# Minibinder variants against a SnoaL-like protein

The target is a SnoaL-like domain-containing protein from Actinomycetes, or possibly one domain of it. Its binding site is formed mainly by β-strands, with a few helix and loop residues nearby.

Target sequence: MGAPQDWAPYSSVEDAARVYLRDPDLALDQIRSVVEPSAIRSFVMSRGFTEESWGEALWQEVLVTDGHRLIMWRADDDMSTSDGGADRRRILMASVRSILLSTITDQVLSTEYDVLEDGTRRLAEVKLRLYTQLVTRARQKSVTETDIYCESFRFVKSVDNGGLAQMQRLLQFGRVLSQSL

Starting minibinder, 66 residues: SLSPKEIRVVEAVVKELIRQGVDVGKNPNENSSHGIFFIRVKKLSEDTLKIIINGKITVIAKVPKN

Structure prediction before any mutation:
């Protein structure tokens, strides 16, 4: 299997997934279980490797919005020992998560530029941060002390992580989310 | 537990930090797009909260009486 093609030139999530993801059929099946392909307004894909004791582990991620929800598909290579304990086996952990945009309280779409010697700006990084409503407490420690657990999401593209075309797609994705008040 | 008014104070503090550009949800594991951040709220008095975010950012906030 050679290096993946860039997904950013493709307007359909199916075409993008087939050139970019290692497991496109699984991703598309799971995404389609929660959203019609024709309802998808924007998407972003990412993948990378992490070093594990047992080898390189691929992670894959697809962000999708229909203008009402943020849908996140995620798959991670892992290793299981539950199979009798005698042998370890490779597994693929996959999930699809759907978050209503109405539960997002704050969106921060940030851009970073290189300023060149001639004064022109060149886009270097795009970061999208999302904050959900403060979800009620997980634990009251005492009458005077309460712990609250909150979720946040961060998506980053840069010259060294996805390149210009993917950075532009993340900007577009963030703008679609902002328009969906 | 926190009252609805106290919860609104905590929310206002978090939103102001975000407006100021503080990355309150920074995930120490940079390979993950998803993070959980932690807010500890201590009632110092009937009208004063100590709000601690990820053990790093501390804000003392007043709770309006009215």
């Amino acid at each position: 299997m050679g290096a993946p093609q860039d997904w950013a030139p493709y307007s359909s999530v199916e075409d993008a997934a087939r050139v970019y993801l290692r497991d496109p059929d699984l991703a598309l099946d799971q995404i389609r279980s929660v959203v019609e392909p024709s309802a998808i307004r924007s998407f972003v894909m990412s993948r990378g490797f992490t070093e594990e004791s047992w080898g390189e582990a691929l992670w894959q991620e697809v962000l999708v919005t229909d203008g009402h929800r943020l849908i996140m598909w995620r798959a991670d290579d892992d290793m299981s020992t539950s199979d009798g304990g005698a042998d370890r086996r490779r597994i693929l952990m996959a999930s699809v998560r759907s978050i209503l945009l109405s539960t997002i309280t704050d969106q921060v779409l940030s851009t970073e530029y290189d300023v060149l010697e001639d004064g022109t700006r060149r886009l270097a990084e795009v970061k999208l941060r999302l904050y959900t409503q403060l979800v009620t407490r997980a634990r009251q420690k005492s009458v005077t002390e309460t712990d609250i657990y909150c979720e946040s999401f961060r998506f980053v593209k840069s010259v060294d992580n996805g390149g210009l075309a993917q950075m532009q797609r993340l900007l577009q994705f963030g703008r679609v989310l902002s328009q969906s008040l | 537990s926190l009252s609805p008014k106290e919860i609104r104070v905590v929310e206002a503090v978090v939103k102001e930090l975000i407006r100021q550009g503080v990355d309150v949800g920074k995930n120490p594991n940079e390979n993950s797009s998803h993070g959980i951040f932690f807010i500890r709220v201590k009632k110092l008095s009937e009208d004063t909260l100590k709000i601690i975010i990820n053990g790093k950012i501390t804000v003392i906030a007043k709770v309006p009486k009215n």

All structures and outcomes described here are computed predictions, plausible but untested by experiment.

Each mutant is compared with the parent sequence, meaning the best design up to that point. Mutations are always in the binder, and they carry forward only when the mutant becomes the new parent sequence.

## I7->F / H34->T

Q: I7, in the binder's helix, has no steady contact with the target. H34, in its first strand, hydrogen-bonds to target R97 and E151 and lies against E151 and F153. What do phenylalanine and threonine do here?

A: Predicted affinity rises, and both mutations carry forward. F7 reaches target A138 and I148, while T34 stays against E151 and F153 without the hydrogen bonds. The added hydrophobic contact may outweigh the polar loss, but neither mutation is tested alone.

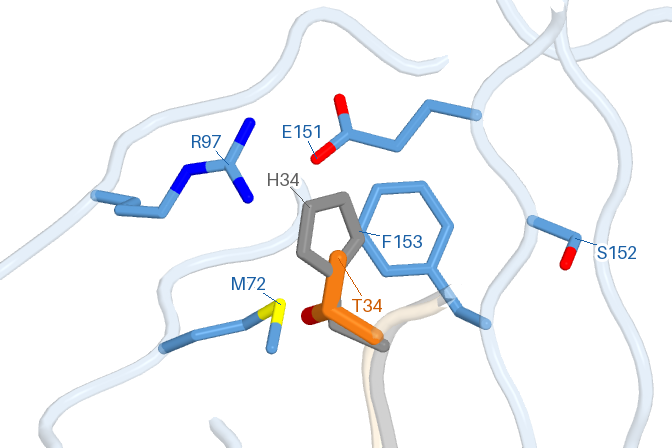
H34->T, with the old side chain in gray, the new one in orange, and target residues including R97, E151 and F153 in blue. Only one of the repeated predictions is pictured each time, with dashes for its possible hydrogen bonds; the text follows the consensus of the predictions, so the two can differ.

## S33->Y / K42->S

Q: Binder loop residue S33 hydrogen-bonds to target E61, pairs with the backbone of R154 and touches F155. On the binder's strand, K42 forms a salt bridge with target E145. How does replacing both turn out?

A: The mutant ranks worse. Y33 keeps the backbone pairing and leans on target R154 but loses E61 and F155, and S42 cannot form the salt bridge. Either loss could be responsible, despite contacts gained elsewhere.

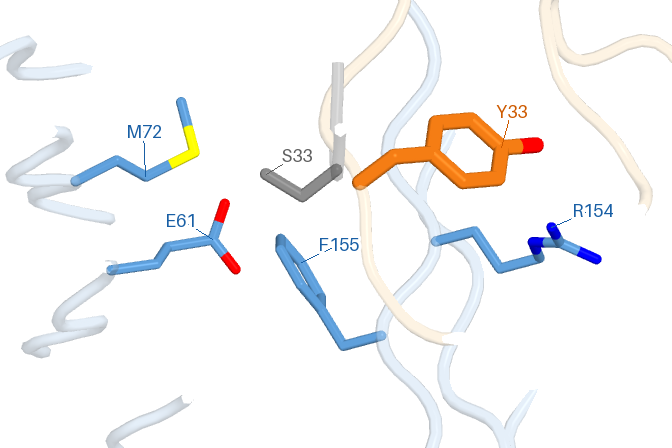
S33->Y beside target E61, M72, R154 and F155.

## N27->Y

Q: N27, in the binder's loop, only grazes target R154. What happens with tyrosine?

A: Predicted affinity rises sharply, and Y27 joins the parent sequence. It hydrogen-bonds to target S152 and lies across S152, F153 and R154. The backbones of binder N29 and S32 gain hydrogen bonds to target R154, although binder D23 loses its salt bridge to that residue. A broad ring with a polar tip probably covers strand surface that asparagine cannot reach, and may also settle the loop.

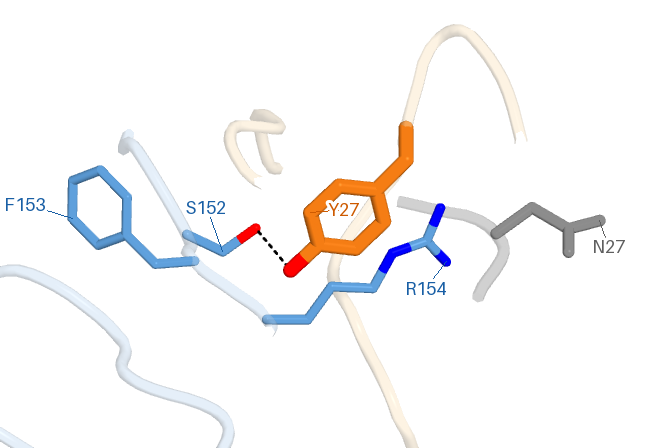
N27->Y by target S152, F153 and R154, with the old binder superimposed on the new pose.

## L2->Y / D23->N

Q: L2, near the binder's N-terminus, rests on target T146. Binder loop residue D23 makes a salt bridge with target R129 and a hydrogen bond with Y131. What follows from this pair of mutations?

A: Together they are predicted to weaken binding. Y2 still touches target T146, but neutral N23 keeps little contact with R129 or Y131, and binder S1 loses its backbone hydrogen bond to target Q140. The missing charge plausibly contributes, though its effect is not isolated.

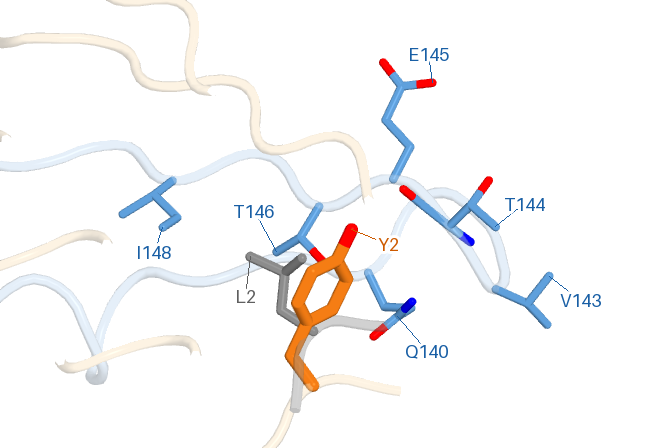
L2->Y near target Q140, T144, T146 and I148.

## F37->E

Q: F37, in the binder's strand, pairs with the backbone of target C150 and also contacts Y131, L134, E151 and S152. How does glutamate compare?

A: Predicted affinity is about the same, so F37 stays. E37 retains the backbone pairing and touches target Y131 and C150. The pairing may matter more than the ring, with glutamate's methylene groups supplying some of the packing.

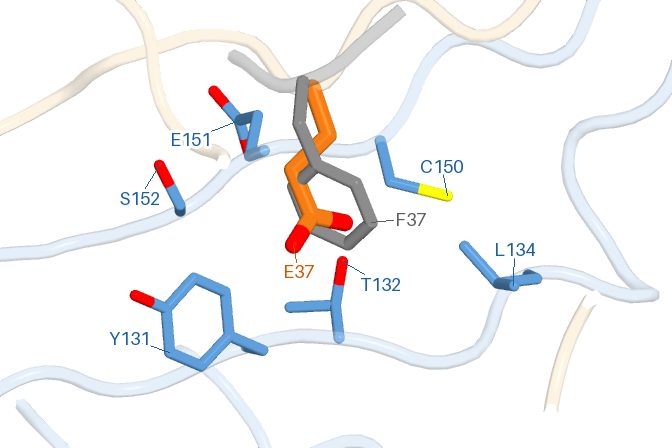
F37->E among target Y131, L134, C150, E151 and S152.

## Y27->R / T34->Y

Q: Binder Y27 spans target S152, F153 and R154 and hydrogen-bonds to S152, while binder T34 touches target F153. What is the effect of arginine at 27 with tyrosine at 34?

A: This mutant comes out behind in the prediction. R27 contacts only target R154, bringing like charges together, and binder D23 trades its salt bridge with target R129 for one with R154. Y34 adds contact with target R97 and a hydrogen bond to E151. Repulsion and lost ring contact at 27 are likely costs, but Y34 may share the blame.

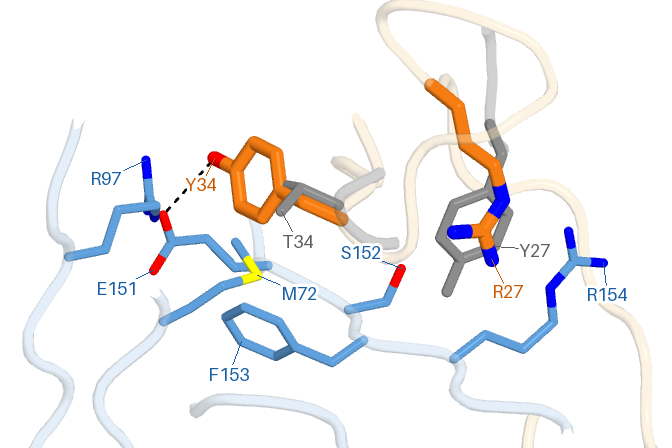
Y27->R / T34->Y with target R97, E151, S152, F153 and R154.

## S32->R

Q: Binder loop residue S32 hydrogen-bonds to target R154 through its backbone. How does arginine fare?

A: It ranks about level and is not kept. R32 preserves the backbone bond and forms a salt bridge with target D76, but also lies against the target's positive R74. Attraction and repulsion may roughly cancel.

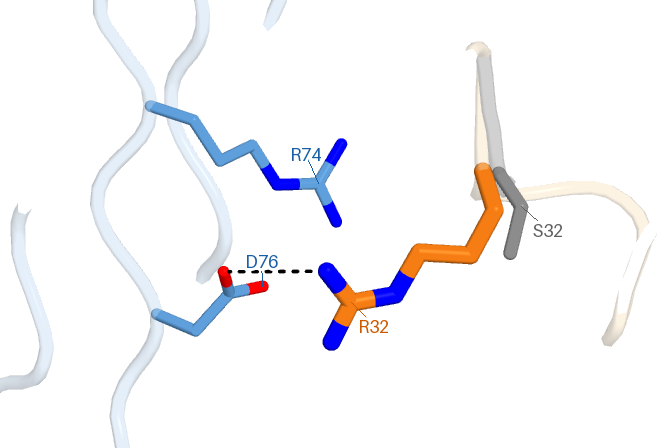
S32->R next to target R74 and D76.

## N31->H

Q: N31, in the binder's loop, hydrogen-bonds to target T50, touches W59 and bonds to R74 through its backbone. What does histidine do?

A: The prediction hardly moves, and N31 remains. H31 swaps the hydrogen bond to target T50 for simple contact and keeps the other interactions, suggesting that this bond adds little.

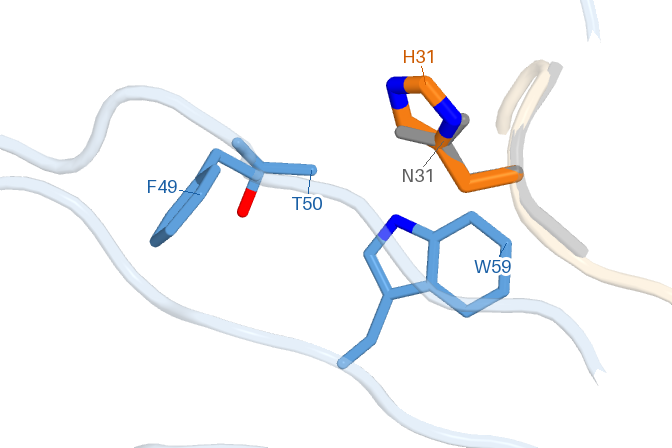
N31->H beside target F49, T50 and W59.

## Y27->P

Q: Binder Y27 hydrogen-bonds to target S152 and covers the strand from there to R154. What if it becomes proline?

A: Predicted affinity falls. P27 touches only target R154, and nearby contacts shift, with binder N29 losing its backbone bond to that residue. Like asparagine and arginine, proline misses target S152 and F153, which supports the idea that tyrosine's coverage matters.

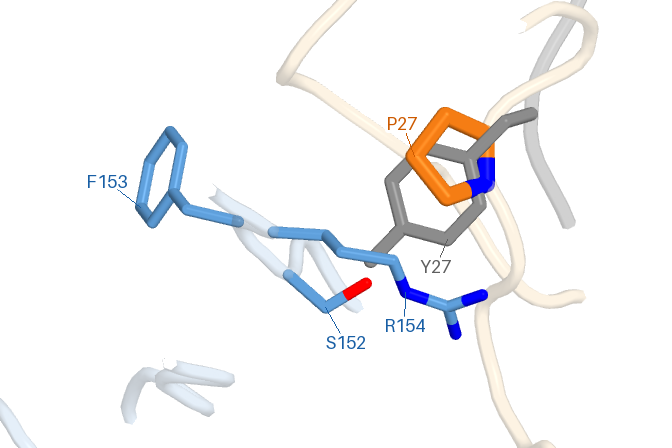
Y27->P against target S152, F153 and R154.

## N31->D

Q: Binder N31 has a hydrogen bond to target T50, contact with W59 and a backbone bond to R74. What comes of a negative charge here?

A: No clear change in affinity is predicted, and the parent sequence stands. Aspartate is close to asparagine in shape and makes the same contacts, apparently gaining little from its charge.

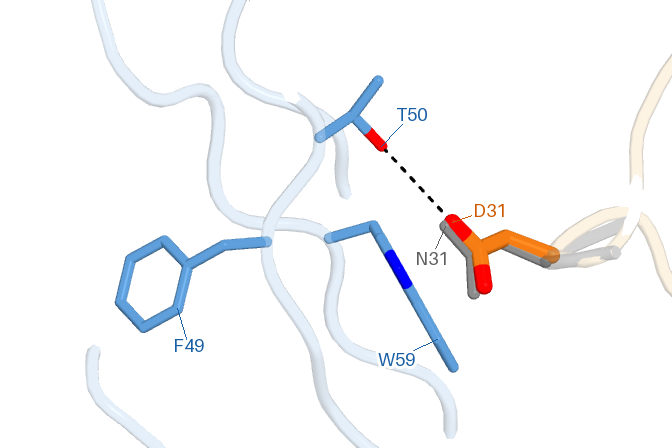
N31->D near target F49, T50 and W59.

## F38->G / K43->R

Q: On the binder's strand, F38 lies over target D147 and Y149, while K43 touches target T144 and pairs with its backbone. How do glycine and arginine compare?

A: The pair is expected to reduce affinity. G38 has almost no target contact, whereas R43 keeps lysine's interactions and adds a hydrogen bond to the backbone of target V143. Glycine may cost both packing and strand stability, although the mutations are not separated.

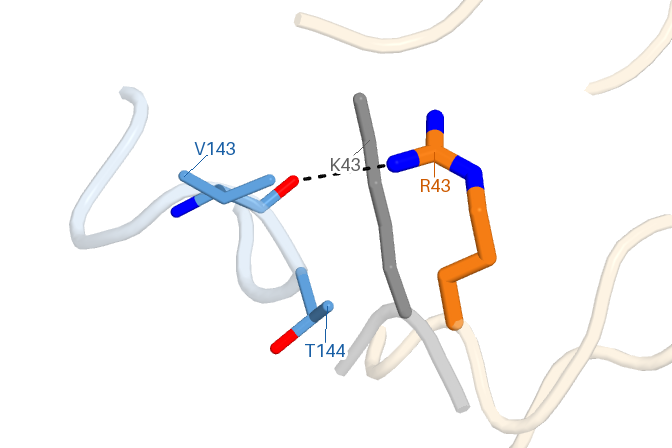
K43->R alongside target V143 and T144.

## V22->L

Q: V22, in the binder's loop, makes only glancing contact with target Y131. What does the longer leucine do?

A: The ranking is essentially unchanged, so V22 stays. L22 merely skims target R129 and Y131, and probably sits too far out to matter.

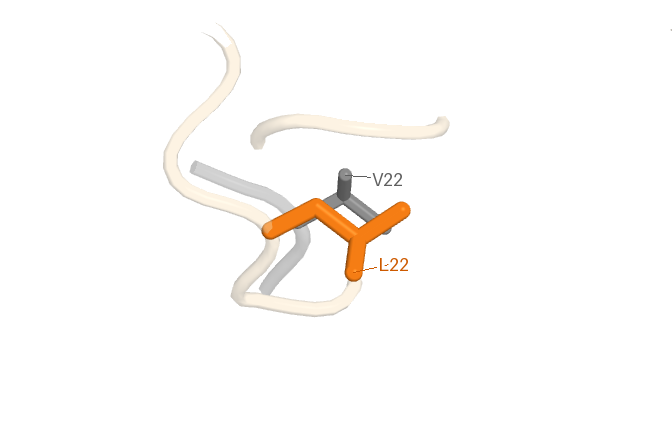
V22->L, with no target residue near enough to be drawn.

## V24->L

Q: V24, in the same binder loop, rests against target Y131. What does leucine do here?

A: It is expected to enhance affinity, and L24 enters the parent sequence. A backbone hydrogen bond to target Y131 replaces the packing contact, while binder F37 loses touch with target E151 and S152. The loop may sit more favorably, but the contacts do not clearly explain the gain.

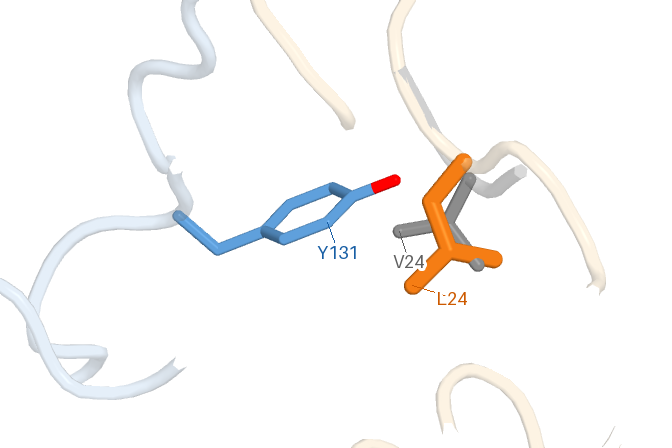
V24->L next to target Y131.

## S33->M

Q: Binder S33 hydrogen-bonds to target E61 and to the backbone of R154, and touches F155. How does methionine fare?

A: The mutant ranks worse. M33 contacts target E61, M72 and F155 and keeps the backbone pairing with R154, but serine's side-chain hydrogen bonds are gone. Tyrosine also loses the bond to target E61, so this spot seems to suit a small hydroxyl-bearing residue.

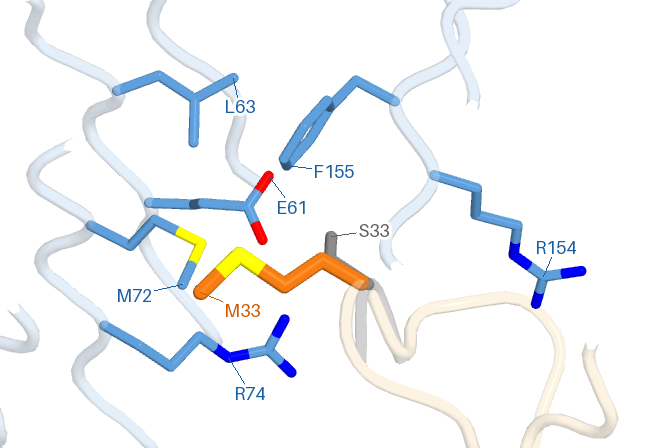
S33->M among target E61, M72, R154 and F155.

## L2->Y

Q: Binder L2 sits against target T146. What happens when tyrosine is introduced on its own?

A: Binding is predicted to weaken. Y2 still touches target T146, so the contacts offer no explanation. The result does mean that the drop with L2->Y / D23->N cannot simply be assigned to the lost charge.

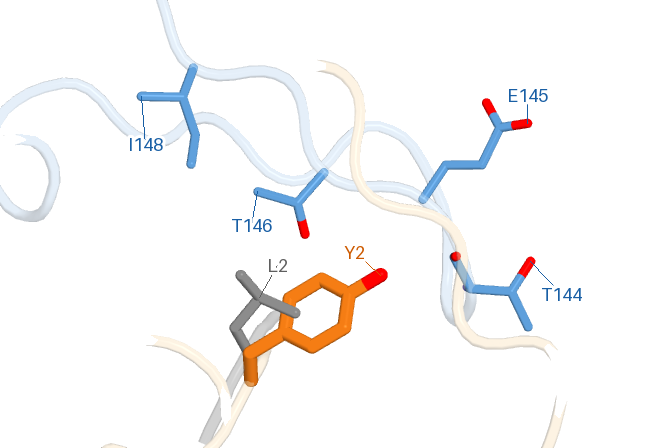
L2->Y beside target T144, E145, T146 and I148.

## N31->K

Q: Binder N31 engages target T50 by a hydrogen bond, W59 by packing and R74 through its backbone. What comes of a positive charge here?

A: Predicted affinity holds steady, and N31 is retained. K31 loses target T50 but keeps W59 and the backbone bond to R74. Every residue tried here shares those interactions, which may explain the tolerance.

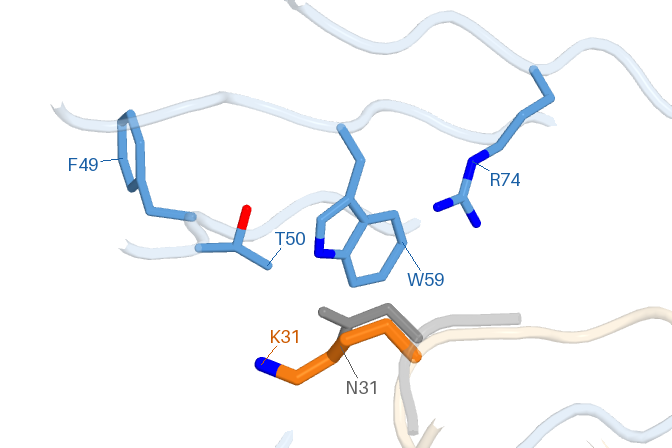
N31->K with target F49, T50, W59 and R74.

## F38->W

Q: Binder F38 covers target D147 and Y149. How does a larger ring compare?

A: Mutant and parent sequence rank about equally, so F38 stays. W38 contacts target Y149 but no longer D147. An aromatic ring against Y149 may be enough, and that is something glycine cannot supply.

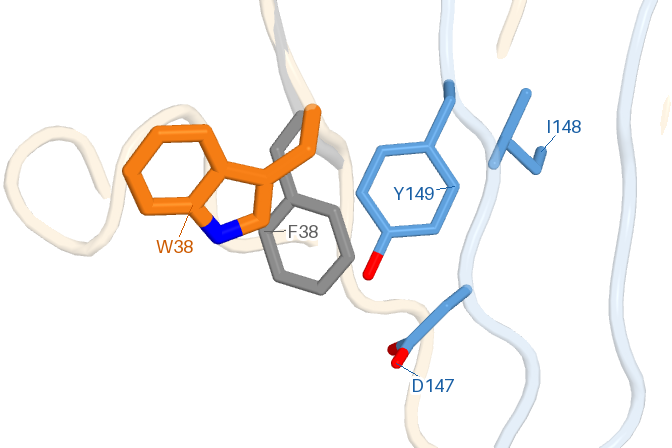
F38->W near target D147, I148 and Y149.

## V10->M

Q: V10, in the binder's helix, touches L134 in a target helix. What is the effect of methionine?

A: It comes out behind in the prediction. M10 keeps target L134 and reaches I148, and binder L24 gains contact with target Y131, so the contacts do not account for the drop. Fitting a longer, flexible side chain here may carry a cost.

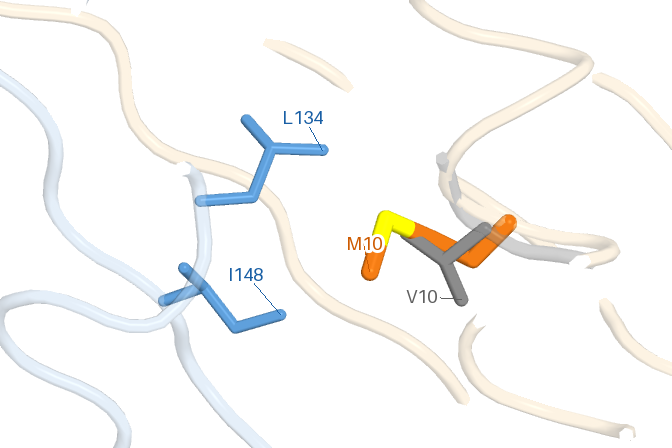
V10->M beside target L134 and I148.

## The best design

The best design overall carries I7->F / V24->L / N27->Y / H34->T. It ranks far better than the start, and its interface is predicted with confidence.

Final sequence: SLSPKEFRVVEAVVKELIRQGVDLGKYPNENSSTGIFFIRVKKLSEDTLKIIINGKITVIAKVPKN

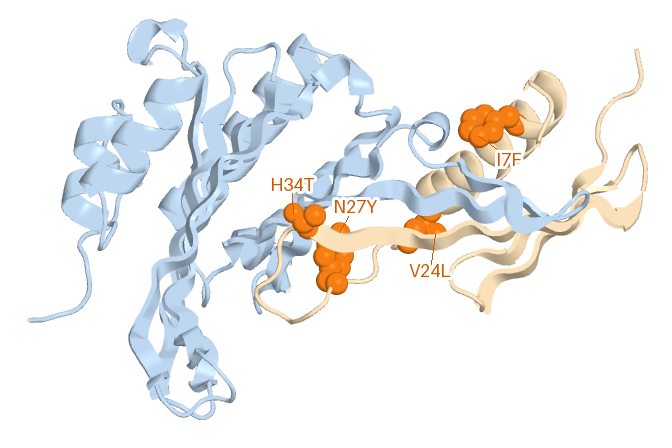
The final complex, with the target in pale blue, the binder in pale orange and the side chains that differ from the start as orange spheres.

## What this target wants from a binder

The predictions favor a binder that extends the target's β-sheet. The backbones of binder S33, G35, F37, I39, V41 and K43 pair with target R154, S152, C150, I148, T146 and T144, respectively. Around this pairing, binder K15, D23, R40 and K42 form salt bridges with target D106, R129, D147 and E145, though none is tested alone.

The clearest side-chain preferences lie in the binder's loop: tyrosine at 27 to cover target S152 through R154, a small serine at 33 to hydrogen-bond with target E61, and leucine over valine at 24. Binder F7 and T34 are favored as a pair, and in the final model they touch target V135 and F153. Binder position 38 accepts either aromatic residue tried, while 22, 31, 32 and 37 tolerate the tested substitutions without predicted gain.

The predictions argue against proline at binder position 27, tyrosine at 2, and methionine at 10 or 33. Arginine at 27, tyrosine at 33 and glycine at 38 are also suspect, although they appear only in double mutants.